Q: The target is the energy transducer TonB from Shewanella, possibly just one domain of it, and the binder is a nanobody.

Target sequence: MSREGWVNVEETVNEQGFVSHVEVLGSKGGKQFETETVKAVSKWRYAPKFVDGKPVSAKTWSKISFTL

Starting nanobody: QVQLQESGGGLVQAGGSLRLSCAASGSTDDILVMGWYRQAPGKEREFVAGIYLSGRAYYADSVKGRFTISRDNAKNTVYLQMNSLKPEDTAVYYCAVSHDGSLGGVYEGVGGIIYWGQGTQVTVSS

In silico complex, binder last:
Amino acid sequence: MSREGWVNVEETVNEQGFVSHVEVLGSKGGKQFETETVKAVSKWRYAPKFVDGKPVSAKTWSKISFTL
Amino acid sequence: QVQLQESGGGLVQAGGSLRLSCAASGSTDDILVMGWYRQAPGKEREFVAGIYLSGRAYYADSVKGRFTISRDNAKNTVYLQMNSLKPEDTAVYYCAVSHDGSLGGVYEGVGGIIYWGQGTQVTVSS
């Protein structure tokens, strides 16, 4: 059986550019998509955000779609 | 296409309360965030409150502690309970929804479509 869905997450990106927290903001298609998305996004890397030349923690948003 | 129908506005004395409602219809399956903006005469439209499908709510500083946003996901309806109203809250209140996180400008680089209601007048007399 093929399933379609999506998951929207908020990531907290620390001063080193690593994802330190992931919160699900919404989803469609079942809990498995949420679990898989959180696992994958937690391993992502970002360029750090800078304020006044210093790296800071920041929050960003991602949507992960599951399609056939 | 999302259509929005607002209700609950009116005239109220300072210190009073109102509850706004907004029902969404059309392409509602993928609505991530629902919320409210307001516009006073001669001013720019400003963000008031938003709530994600998960139930996480967030507010403009000017209304924190006085306004409560909630949503009924089964009905695709968002509510704004406005308590301790002040004359400064007088404005046309607009329901807003988005399929992404674009309400309130919270995330850098998010620029999705926002669907707007027609607006409902809230007038707070002193």

How does this design sit?

A: All structures and outcomes here are computed predictions, not measurements. Numbering runs sequentially along each chain, without an antibody scheme.

The nanobody lies against the target's strands. In CDR1, D30 hydrogen-bonds to target W6 and forms a salt bridge with K28, while L32 rests against target N8, L25 and W61. In CDR2, Y52 touches target L25, the L53 and S54 backbones hydrogen-bond to that leucine's backbone, and R56 pairs with target E10 and E23. In CDR3, D100, Y107 and V110 gather around target W61, and Y107 also hydrogen-bonds to E10.

Q: True or false: compared with the starting design, D29Y/R56H changes predicted binding very little.

A: False; predicted binding deteriorates sharply, and no reliable pose emerges. Binder D29 only grazes target W6 and K28, whereas R56 forms salt bridges with E10 and E23. A shorter, mostly neutral histidine probably cannot sustain those, though this trial does not separate the replacements.

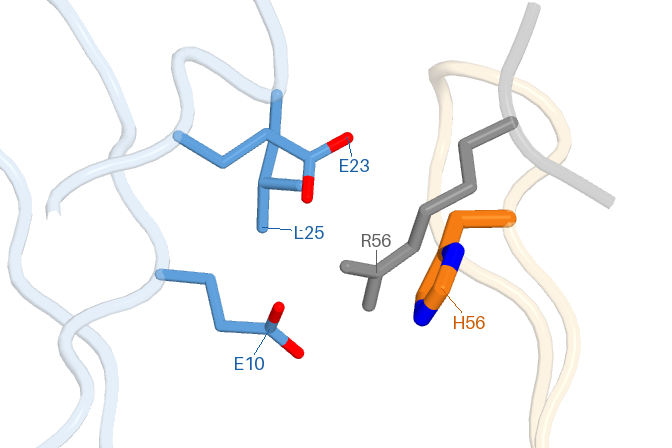
R56H beside target E10, E23 and L25, with the old side chain gray, the new one orange and target residues blue. Here and below, any dashes link polar atoms that lie close in one sampled model; the text counts only contacts that most of the models share.

Q: Would L32K be preferred over the running best for engaging the target?

A: No, the starting design is predicted to bind far better. Its leucine nestles against target N8, L25 and W61, while the lysine variant cannot be placed with confidence. Burying a charge in that largely nonpolar patch is probably costly.

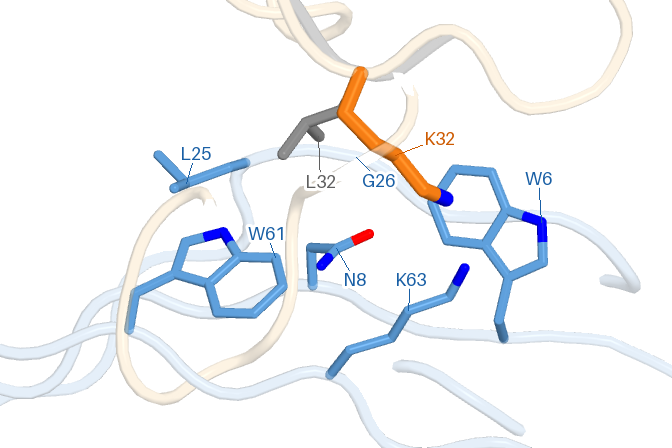
L32K laid onto the earlier pose, among target W6, N8, L25 and W61.

Q: Will the target be bound less tightly after H99W/D100E?

A: No, more tightly in the prediction, so both replacements enter the running best. Binder H99 has no steady partner, whereas W99 makes a backbone hydrogen bond to target K63. E100 lies against target W61, as D100 does. Elsewhere, binder L32 trades target W61 for W6, E108 reaches target K49, and V110 leaves W61. Neither replacement can take sole credit.

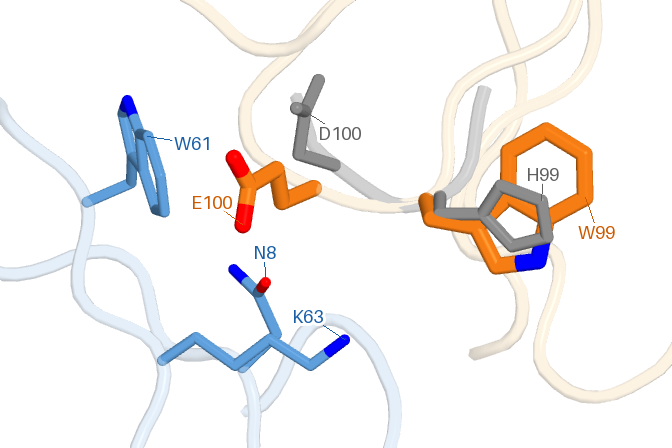
H99W/D100E near target N8, W61 and K63.

Q: True or false: Y52F makes little difference to predicted binding.

A: False; predicted binding falls steeply, with no dependable pose. Binder Y52 leans on target L25, and phenylalanine keeps the ring, so that contact does not explain why the hydroxyl matters.

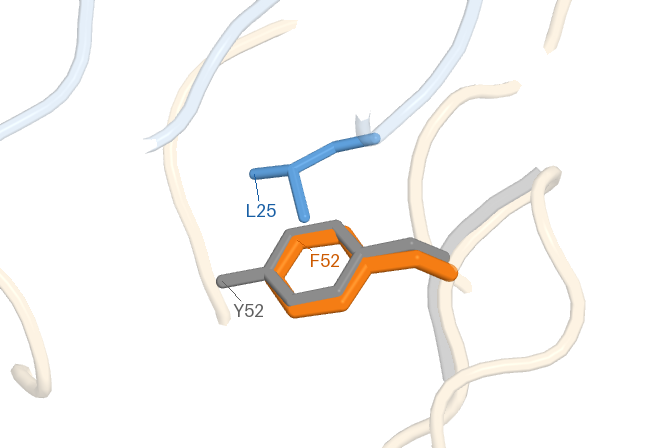
Y52F beside target L25.

Q: Would R56K/G101D be preferred over the running best?

A: No, the running best is modelled to bind much better, and the variant's placement is uncertain. Lysine keeps the charge of binder R56 but may not span target E10 and E23 as arginine's broad tip does. Aspartate also adds charge where binder G101 skims target N8 and W61. Either could be responsible.

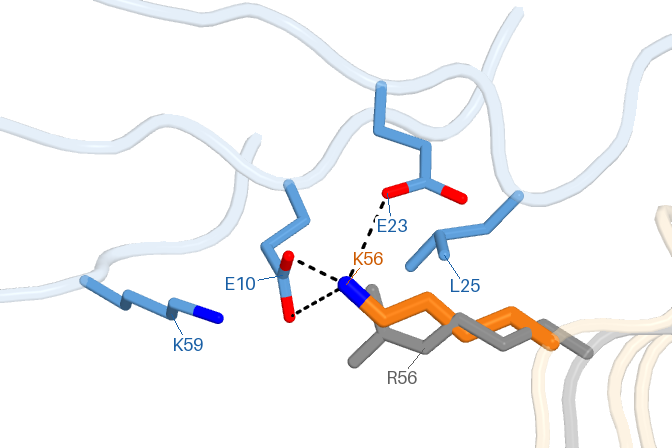
R56K near target E10, E23, L25 and K59.

Q: Will the target be bound less tightly after D30V/Y107R?

A: Yes, far less tightly by prediction, with no convincing pose. Valine cannot keep binder D30's salt bridge to target K28. Arginine replaces a tyrosine that hydrogen-bonds to target E10 and lies along K59, T60 and W61. Both losses are plausible causes.

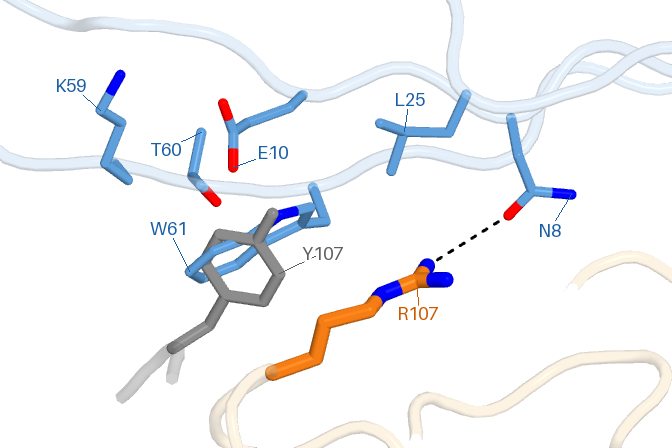
Y107R near target E10, K59, T60 and W61.

Q: True or false: compared with the running best, G101P changes predicted binding very little.

A: False; predicted binding improves, and G101P is carried forward. Glycine hardly reaches target N8 and W61, while proline rests on W61. Binder V110 regains W61 too, although the W99 bond to target K63 and the E108 packing against target K49 go. Proline's ring suits an aromatic surface and may also steady the loop.

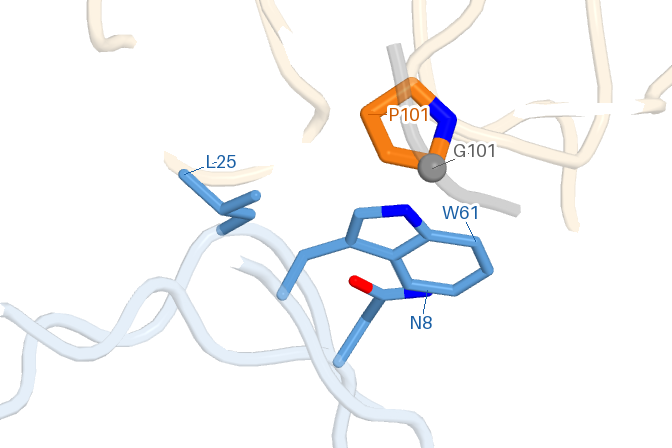
G101P beside target N8, L25 and W61.

Q: Would the L53G variant be favored for engaging the target?

A: No, the running best is expected to bind far better. There, binder L53 presses against target W6 and G26. Glycine makes a backbone hydrogen bond with target L25 but loses that packing, apparently a poor exchange.

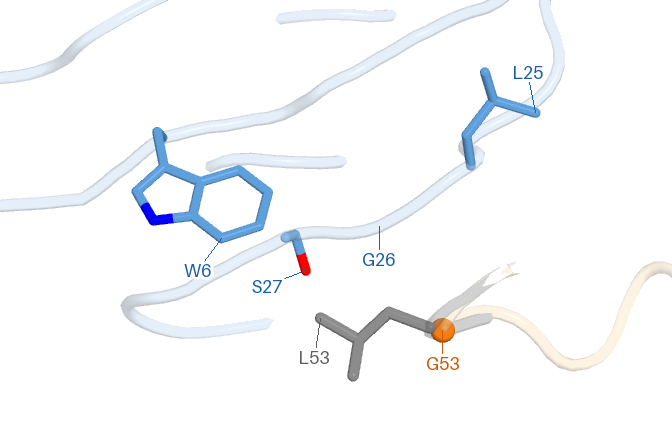
L53G near target W6, L25, G26 and S27.

Q: Will S54Q/P101V loosen the hold on the target?

A: Yes, the predicted hold is much weaker, and no trustworthy pose appears. Binder S54 hydrogen-bonds to the backbone of target L25 through both its backbone and its hydroxyl, an arrangement glutamine may be too long for. Valine meanwhile removes the proline ring from target W61. The trial cannot apportion the loss.

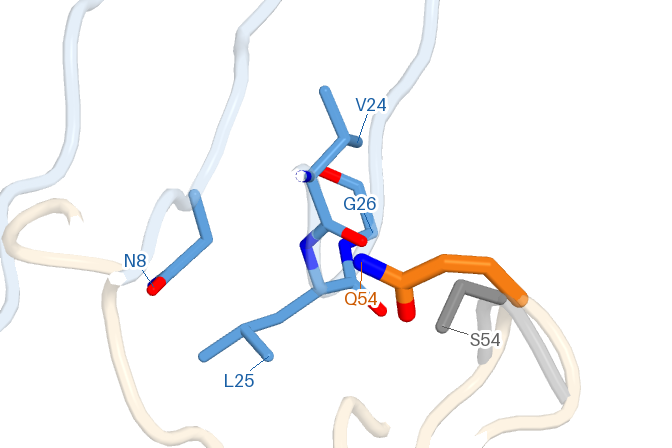
S54Q laid onto the earlier pose, near target N8, V24, L25 and G26.

Q: True or false: W99T/V110M leaves predicted binding about the same.

A: False; predicted binding improves, making this the running best. Binder W99 has no steady contact by now, and T99 just brushes target N8. M110 gives up valine's contact with target W61. Binder P101 gains target L25, while D30 loses its packing on W6 and its salt bridge to K28. These shifts do not clearly explain the gain, and neither replacement is isolated.

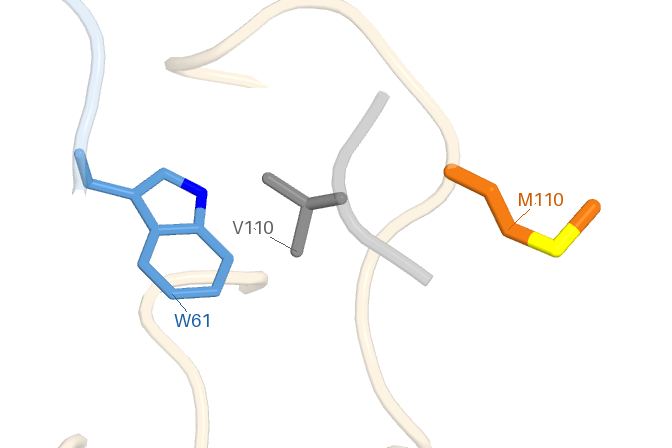
V110M near target W61.

Q: Would S54F/E100W be preferred over the running best?

A: No, the running best is predicted to bind far better, and the variant finds no clear placement. Large aromatics replace binder S54, tucked against target L25, and E100, against target W61. Crowding at either site could account for it.

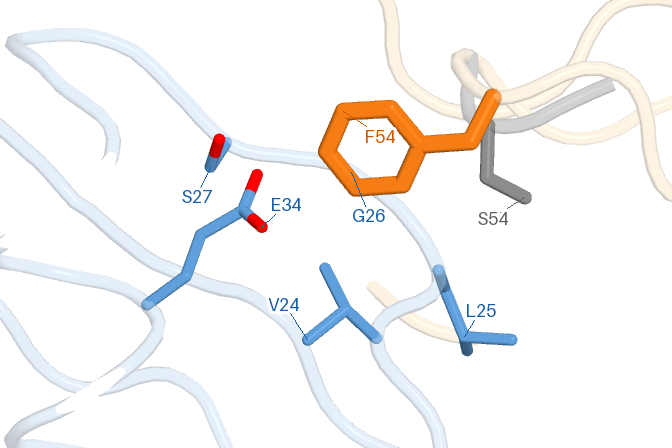
S54F laid onto the earlier pose, near target V24, L25, G26 and S27.

Q: Will the target be bound less tightly after P101R?

A: Yes, much less tightly as modelled, with no reliable pose. Binder P101 fits against target L25 and W61, and a long, charged arginine probably suits neither the space nor its nonpolar lining.

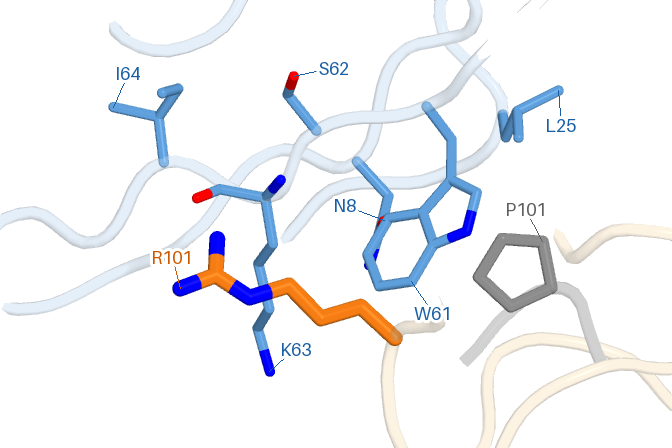
P101R laid onto the earlier pose, near target N8, L25, W61 and K63.

Q: True or false: the reversal P101G changes predicted binding very little.

A: False; predicted binding deteriorates, though less than with arginine. Glycine makes a backbone hydrogen bond to target N8, and binder T99 gains one to target K63, but proline's packing on L25 and W61 is gone. The ring's fit or rigidity seems worth more than those bonds.

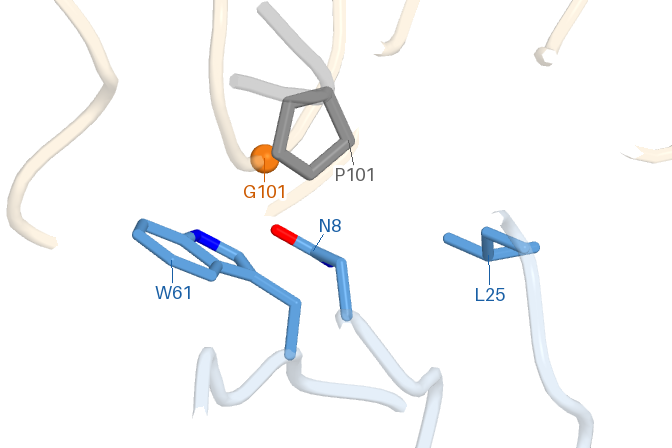
P101G beside target N8, L25 and W61.

Q: Would E100L be preferred for engaging the target?

A: No, the running best is computed to bind far better. Leucine touches target W61 just as glutamate does, but binder Y107 loses target K59, and binder E108 loses the salt bridge it makes with target K49 in the running best. Glutamate may help position CDR3, so the effect could be indirect.

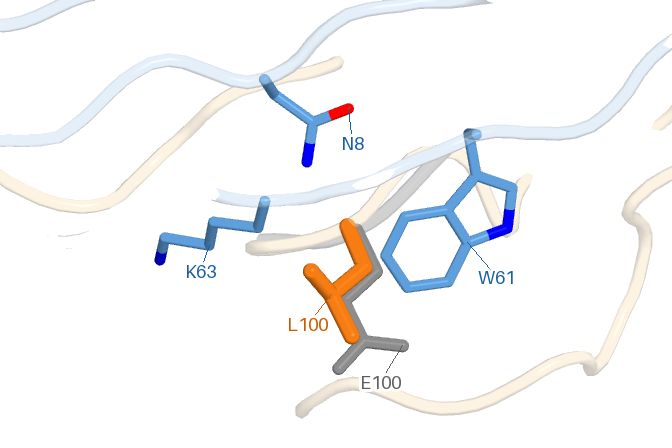
E100L near target N8, W61 and K63.

Q: Will the target be held less tightly after R56N/Y107L?

A: Yes, far less tightly in the prediction. Binder N56 merely grazes target E23 and L25, without arginine's salt bridges, and L107 keeps none of tyrosine's contacts, so target E10 loses both partners. Binder L103 reaches target W61, but E100 leaves it and the E108 bridge to target K49 breaks. Each replacement's share is unknown.

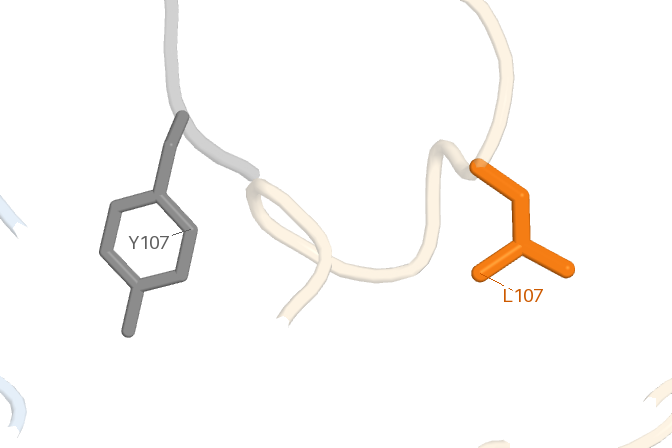
Y107L with the old binder laid onto the new pose and no target residue close enough to draw.

Q: True or false: compared with the running best, L32N/P101G hardly alters predicted binding.

A: False; predicted binding drops greatly. Binder N32 keeps target W6 and N8 but loses L25 and G26, and G101 only skims N8 and W61. New backbone hydrogen bonds, from binder D29 to target W6 and from binder D30 and T99 to target K63, do not compensate. Since P101G alone costs less, L32N probably adds to the loss.

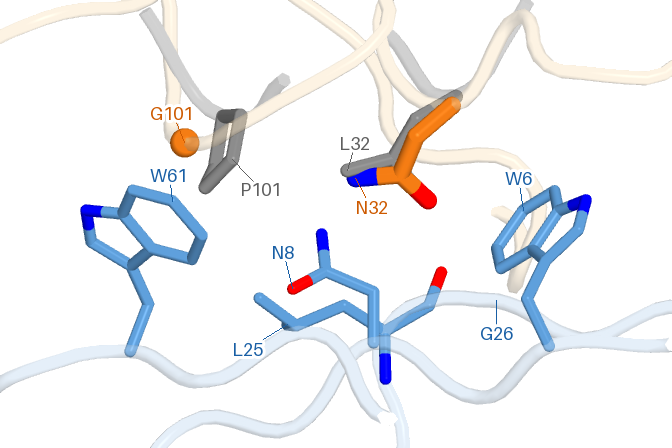
L32N/P101G among target W6, N8, L25, G26 and W61.

Q: Would S54I be preferred over the running best?

A: No, the running best is predicted to bind much better. Isoleucine retains the backbone pairing and packing with target L25 but lacks serine's side-chain hydrogen bond to that backbone. The missing hydroxyl, perhaps with the added bulk, is the likely cause.

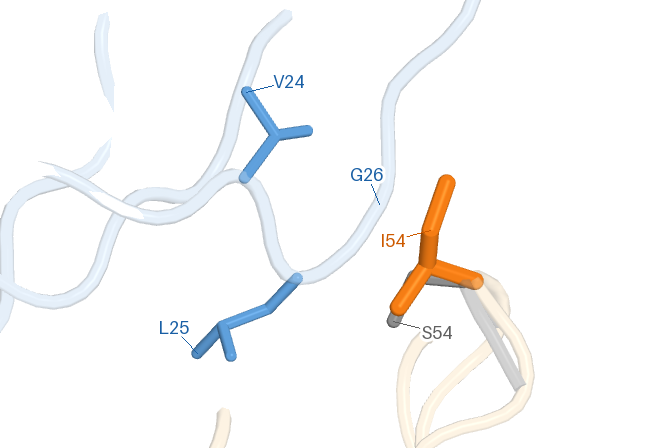
S54I beside target V24, L25 and G26.

Q: Which design comes out best overall?

A: The one carrying H99T/D100E/G101P/V110M. It is predicted to bind far better than the start, with a confidently modelled interface.

Final nanobody: QVQLQESGGGLVQAGGSLRLSCAASGSTDDILVMGWYRQAPGKEREFVAGIYLSGRAYYADSVKGRFTISRDNAKNTVYLQMNSLKPEDTAVYYCAVSTEPSLGGVYEGMGGIIYWGQGTQVTVSS

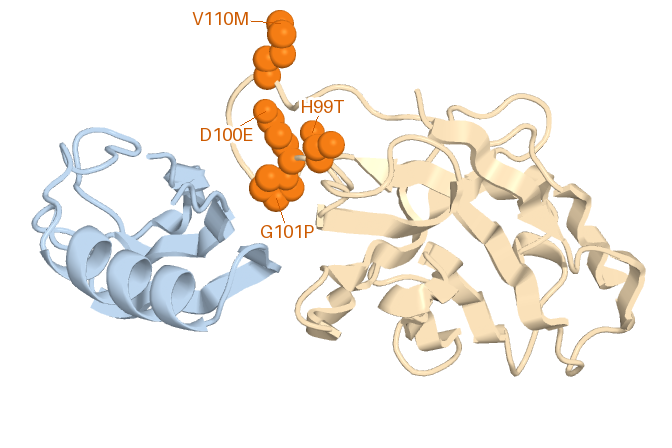
The whole final complex, target pale blue and binder pale orange, with side chains that differ from the start as orange spheres.

Q: What does this target want from a binder?

A: The predictions favor snug nonpolar cover over target W6, L25, G26 and W61, supplied by leucines at binder positions 32 and 53 and proline at 101. They favor CDR2 backbone pairing with target L25, with a small, hydrogen-bonding serine at 54 and tyrosine over phenylalanine at 52. Target E10 and E23 appear to want binder R56, with Y107 also bonding to E10, although that evidence comes from paired replacements. At binder position 100, glutamate is favored over leucine, and it accompanies the E108 salt bridge to target K49.

The predictions argue against positive charge at binder positions 32 and 101, bulk at 54, and glycine at 53 or 101, even when it brings an extra backbone hydrogen bond.